User: A tryptophan in a loop marks this site on a Fur family transcriptional regulator from Mycobacteriaceae.

The target sequence is: MTTADTLAVREQLVAVLRAADRPMTSAELAGVLPWQTHRLDVGCELVCHAPRRPAAMRVVECHRSWHLVSRPRSSQDSRTGIYRHLRSLAREGIIRSIPLGPRKVQWEFVGE

The starting minibinder, 70 residues long, is: GALNEGDLAEDRRNLARHARRALRRGDRKMIRDLVQIVDVSKDALLEDDDSPSADELRRVIAEAKRALAQ

The predicted pose of the binder on its target:
């Protein structure tokens, strides 16, 4: 992930949380962000034809033996994951975490 | 939009079916490709979901990864 991608994702997360009327989980946040383009080295038989292509994926460019696809952000995947960005924003004091249980957290914008 | 749970369950069942077929046939290229597709979307397909379809896909993908390791 490039520096520009990192800044864009963090700005989007802050904007969503700033506008939110409730705290949101990492999964909820991942679900509302713009989808991310990703290269798959997979042939057409799996990505160009329903029903084999998952609904959580769209083909952006077909190059037959490889494809650019668009897919939703994930809460924890290191390449598309947003958790590390949420942690960084929390360290900067821009957002805070709210524990829901031992392994579950929500996030919210720190007010003015 | 976000994907609804019905679409995700159908995706999981379809991927599991294709992966089982590839395992029966020993089609290693298809197995590798299906694992890649599941891995890039794993938050939506595998994580934070207690549904039977997610359990099924997790089991089949684990088998697929073991087959590739041989």
């Amino acid at each position: 992930m490039t520096t520009a991608d990192t800044l864009a994702v963090r700005e989007q997360l802050v904007a969503v949380l700033r506008a939110a009327d409730r705290p949101m989980t990492s999964a909820e946040l991942a679900g509302v962000l713009p989808w991310q383009t990703h290269r798959l080295d997979v042939g057409c038989e799996l990505v160009c034809h329903a029903p084999r292509r998952p609904a959580a994926m769209r083909v952006v460019e077909c190059h037959r033996s490889w494809h650019l696809v668009s897919r939703p952000r994930s809460s924890q995947d290191s390449r598309t994951g947003i958790y590390r960005h949420l942690r960084s924003l929390a360290r900067e004091g821009i957002i805070r975490s709210i524990p829901l249980g031992p392994r579950k957290v929500q996030w919210e914008f720190v007010g003015e | 939009g976000a994907l609804n749970e019905g679409d995700l369950a159908e995706d999981r069942r379809n991927l599991a079916r294709h992966a089982r077929r590839a395992l029966r046939r020993g089609d290693r290229k298809m197995i590798r490709d299906l694992v890649q597709i599941v891995d890039v979307s794993k938050d939506a397909l595998l994580e934070d979901d207690d549904s039977p379809s997610a359990d099924e896909l997790r089991r089949v993908i684990a088998e697929a990864k073991r087959a590739l390791a041989q």

How does it sit on the target?

Advisor: It has no reliable predicted placement. Every structure and outcome here is computed, and none is measured. Each variant is compared with the parent sequence, meaning the best design so far.

User: What is the expected affinity change for the binder swaps L3N, E5L and D7N, in the opening loop and first helix?

Advisor: None to speak of. Neither the old nor the new residues have dependable contacts, and the parent sequence stays.

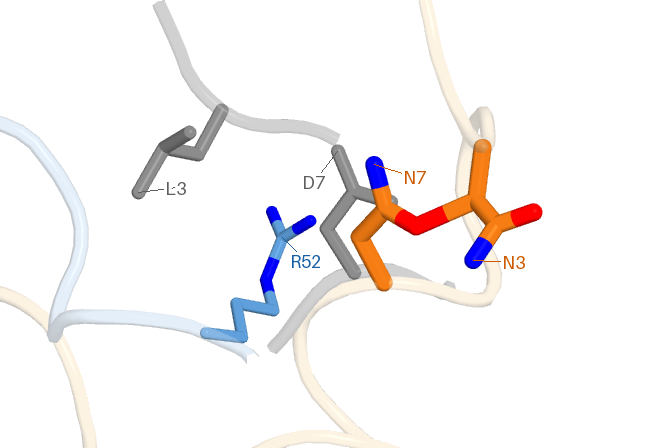
Binder swaps L3N and D7N appear with target R52, with old side chains gray, new ones orange and target residues blue. These views use one predicted model apiece and draw its polar contacts as dashes; the text counts only contacts that most of the models share.

User: Is binding gained or reduced with H18L in the first helix, plus M30L and V40A in the second, all without established partners?

Advisor: Reduced, in the prediction. The variant also lacks a settled position, so contacts cannot explain the loss.

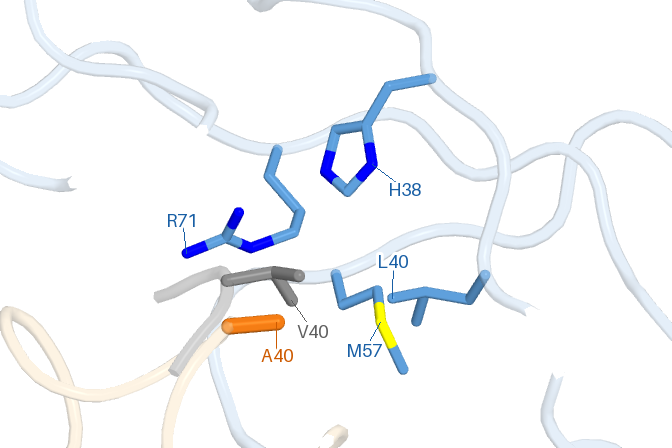
Binder swap V40A is shown with target H38, L40, M57 and R71.

User: Would you estimate that H18L with the second-helix swaps D33A and D43A strengthens, weakens or preserves binding?

Advisor: Weakens, by this estimate. Two negative charges go, but with no trustworthy interface before or after, no single swap takes the blame.

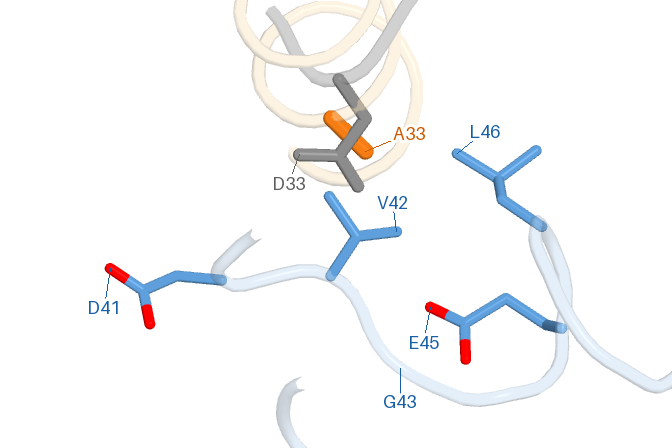
Binder swap D33A is shown with target D41, V42, E45 and L46.

User: What affinity change is expected from H18Y, I37T and D39W, again at helical positions with no assigned contacts?

Advisor: A decrease. Despite two large aromatic side chains, the binder's placement remains uncertain, as does the cause.

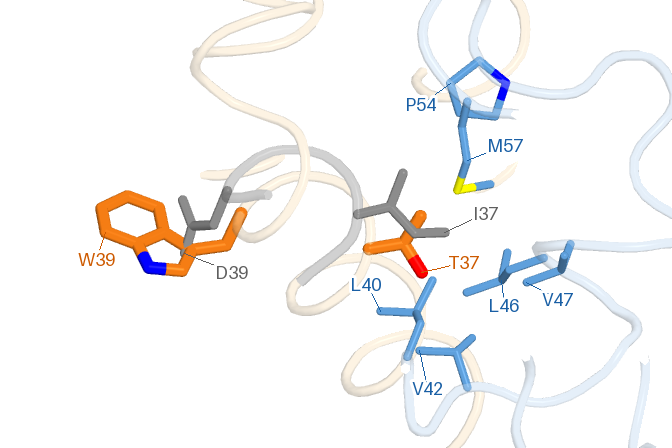
Binder swaps I37T and D39W appear with target V42, L46, P54 and M57.

User: Is binding gained or reduced with L3F, I37L and S41G in that same unplaced parent sequence?

Advisor: Neither; predicted binding is about unchanged. A pose does emerge: binder F3 lies against target P54 and A55, binder L37 meets target L46 and P54, and binder G41 grazes target A55 and D77. This suggests a nonpolar patch to cover, but the swaps are not kept.

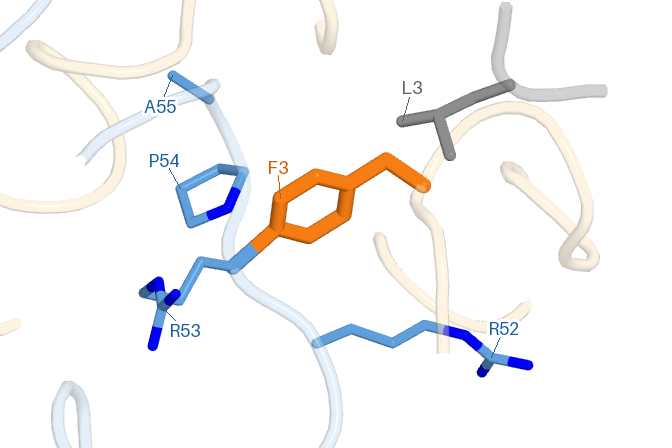
Binder swap L3F is shown with target R52, R53, P54 and A55.

User: What is your best estimate for L3W, L15V and D43H, where the original residues have no defined partners?

Advisor: Weaker binding, by this estimate. No dependable pose is available to say why.

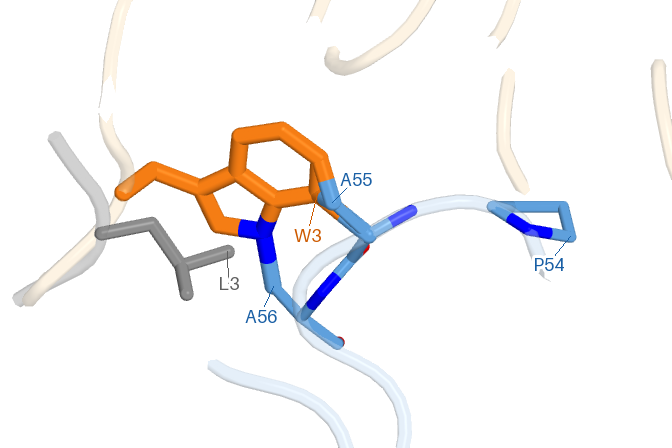
Binder swap L3W is shown with target P54, A55 and A56.

User: What is the expected affinity change for V40E, K42N and D43S, along the still unplaced second helix?

Advisor: An increase, and this becomes the parent sequence. Binder E40 rests on target L40 and forms a salt bridge with target R79. Binder N42 and S43 brush target S78 and S74, respectively. The new charge pair or the removal of aspartate may help, though this variant cannot separate them.

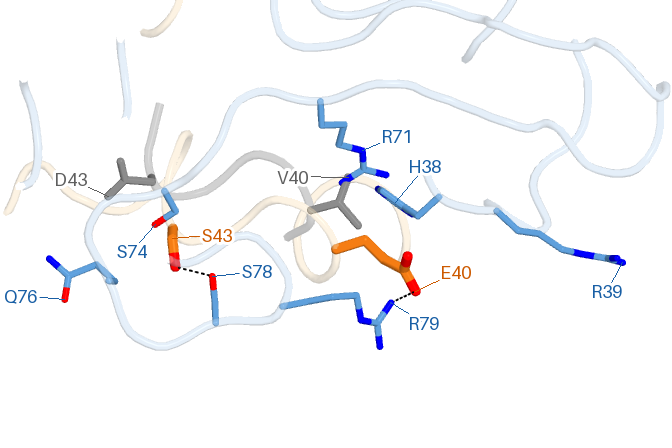
Binder swaps V40E and D43S appear with target R71, S74, S78 and R79.

User: Is binding gained or reduced with A2R, D11S and E47D?

Advisor: Binder A2 has no lasting contact. Binder D11 sits against target P54 and A55 and hydrogen-bonds to the backbone of A55 and A56. Binder E47, in a loop, hydrogen-bonds to target S74 and S75 and touches Q76. Predicted binding is sharply reduced, and the pose becomes uncertain. The shorter side chains at 11 and 47 may fail to reach their partners.

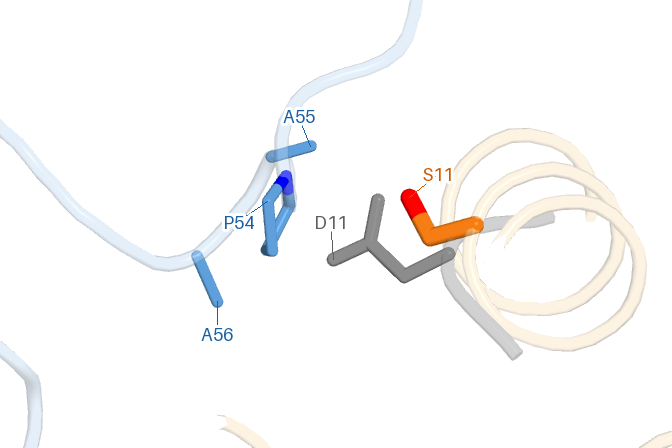
Binder swap D11S is shown with target P54, A55 and A56.

User: Does L3N, with the reversions E40V and N42K, strengthen, weaken or preserve binding?

Advisor: Binder L3 nestles against target W35, A55 and A56, while binder E40 meets target L40 and R79, and binder N42 skims target S78. Binding weakens, by this estimate, with no clear placement left. Polar asparagine may suit leucine's nonpolar patch poorly, but its effect is not isolated.

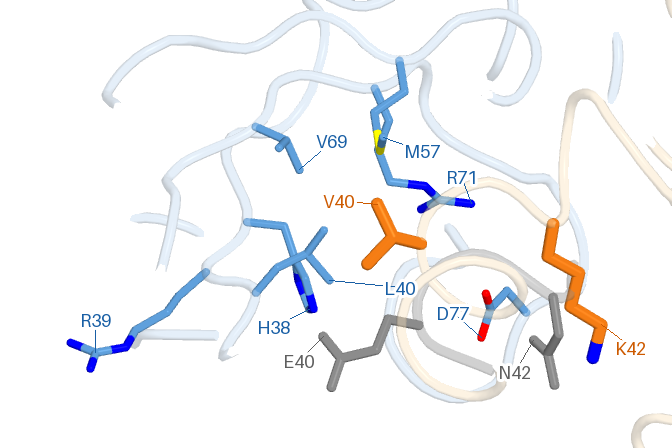
Binder swaps E40V and N42K appear with target L40, M57, R71 and D77.

User: What affinity change is expected for A2Q, D7H and E47T?

Advisor: Binder A2 has no regular partner, D7 just reaches target A55, and binder E47 hydrogen-bonds to target S74 and S75. A large decrease is predicted, with no reliable pose. Threonine is plausibly too short to replace glutamate at the serines, although the other swaps may contribute.

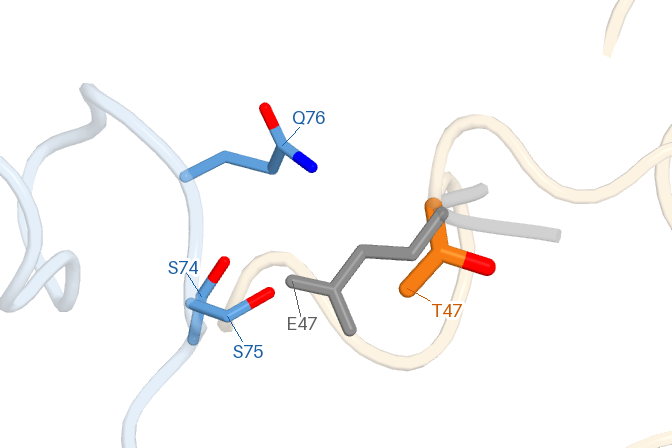
Binder swap E47T is superimposed on the parent pose beside target S74, S75 and Q76.

User: Is binding gained or reduced with S43D alone, where the serine lightly touches target S74?

Advisor: Reduced, as modelled, and the placement is no longer dependable. This single swap shows that a lightly contacting position can matter. Aspartate may be costly to strip of water beside this target loop, or may be repelled by target D77.

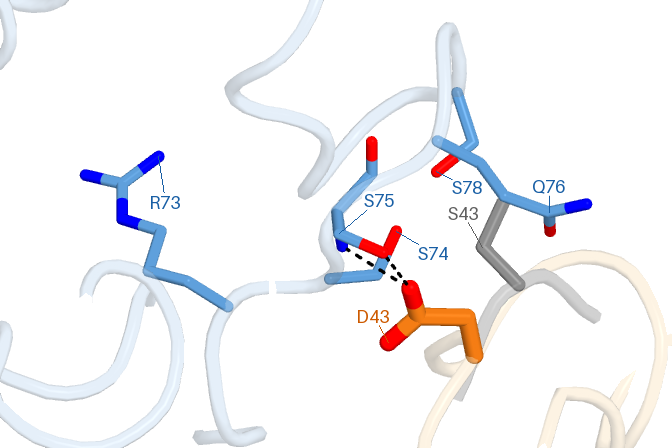
Binder swap S43D is shown with target R73, S74, S75 and Q76.

User: What is your estimate for L3W, Q36N and E40Y together?

Advisor: Binder L3 covers target W35, A55 and A56. Binder Q36 lies along target L40, D41 and V42, hydrogen-bonding to the D41 backbone, and binder E40 pairs with target R79. Binding weakens greatly, by this estimate, and new contacts cannot be assigned. The larger rings may crowd the interface, while the shorter amide may miss its bond.

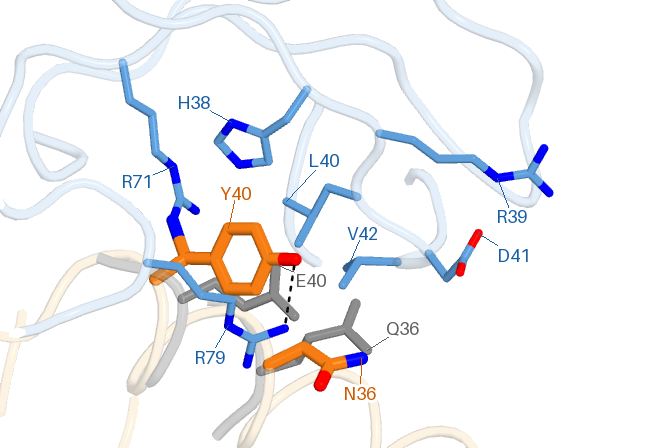
Binder swaps E40Y and Q36N appear with target L40, D41, V42 and R79.

User: What is the expected affinity change for A19V, E40V and S43A?

Advisor: Binder A19, in the first helix, makes no consistent contact. Binder E40 engages target L40 and R79, and binder S43 grazes target S74. An increase is expected, making this the parent sequence. The binder shifts, setting V40 against target M57 and R71, and A43 against target S74. Binder V19 still has no steady partner.

Target R52 gains a backbone hydrogen bond with binder D7, contact with E10 and a salt bridge with D11. Binder L3 leaves target W35, and binder D11 loses its packing against target A55 and its bond to A56. Small nonpolar side chains may allow a fit that outweighs the lost R79 pairing, but credit belongs to the swaps jointly.

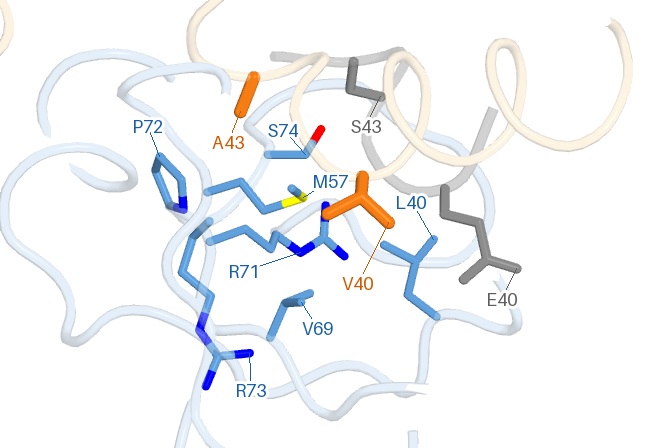
Binder swaps E40V and S43A appear with target M57, R71, P72 and S74.

User: Is binding gained or reduced with D33N, N42G and E47Q?

Advisor: Binder D33 leans on target V42 and L46, binder N42 has no stable contact, and binder E47 bonds to target S74 and S75 and the backbone of S75 and Q76. Predicted binding is greatly reduced, leaving no convincing pose. Glutamine keeps glutamate's length but accepts hydrogen bonds less well, and glycine may loosen the helix. Either could contribute, as could D33N.

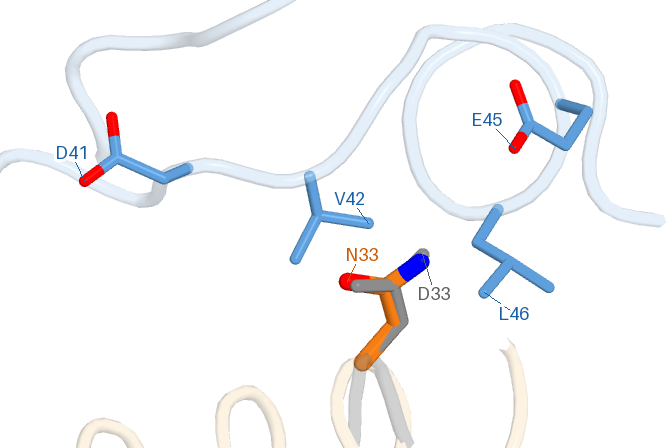
Binder swap D33N is superimposed on the parent pose beside target D41, V42, E45 and L46.

User: Would D7T, L15V and V40A strengthen, weaken or preserve binding?

Advisor: Binder D7 shares a backbone hydrogen bond with target R52, binder L15 skims target P54, and binder V40 presses on target M57 and R71. Binding weakens markedly, by this estimate, and the placement becomes unclear. Alanine may leave a gap, while beta-branched threonine and valine may destabilize the first helix.

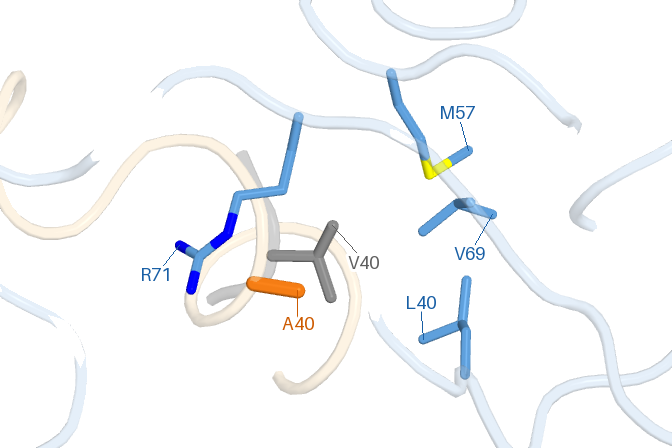
Binder swap V40A is superimposed on the parent pose beside target L40, M57, V69 and R71.

User: What affinity change is expected for N42K alone, given that the asparagine has no regular target partner?

Advisor: An increase, and the swap is carried forward. Binder K42 lies against target D77 and forms a salt bridge, so its reach and positive charge probably explain the gain. Binder L3 also regains target W35, and binder V40 adds a backbone hydrogen bond with target R71. One possible cost is that binder D39 comes close to target D77, another negative charge.

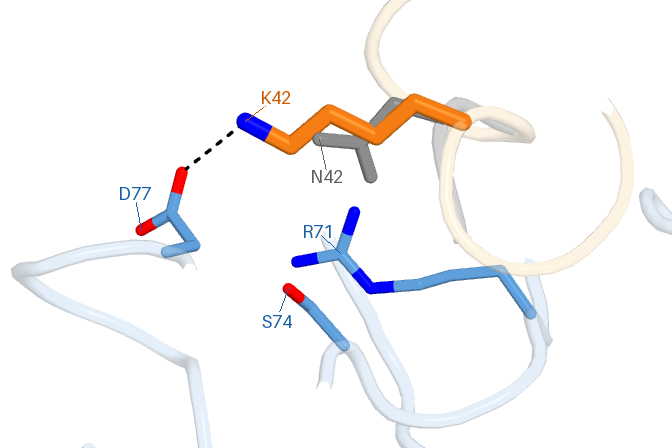
Binder swap N42K is shown with target R71, S74 and D77.

User: Which design comes out best overall?

Advisor: That N42K variant, whose sequence is: GALNEGDLAEDRRNLARHVRRALRRGDRKMIRDLVQIVDVSKAALLEDDDSPSADELRRVIAEAKRALAQ

Its interface is confidently modelled, and its predicted binding is far better than at the start. Yet only A19V and D43A distinguish them, because positions 40 and 42 return to their original residues. Context matters: D43A, E40V and N42K each also occur in a losing combination.

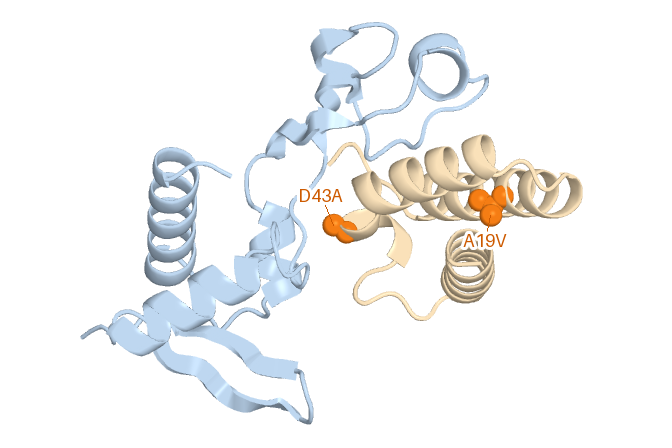
The final complex shows the target in pale blue and the binder in pale orange, with side chains that differ from the start as orange spheres.

User: What does this target want from a binder?

Advisor: The predictions favor a largely nonpolar face on the second helix, with binder M30, L34 and I37 on target L46, flanked by binder D33 and Q36 on target V42. They favor valine at binder position 40 against target M57 and R71, lysine at 42 for target D77, and a small, uncharged residue at 43 beside target P72 and S74.

Around that face, they favor leucine at binder position 3 for target W35, A55 and A56, aspartate at 11 for target R52 and the A55 backbone, and glutamate at 47 for target S74 and S75.

The clearest thing to avoid is aspartate at binder position 43. Replacing binder E47, shortening D11, shrinking V40 to alanine or putting tryptophan at 3 also accompanies weaker predicted binding, though always alongside other swaps.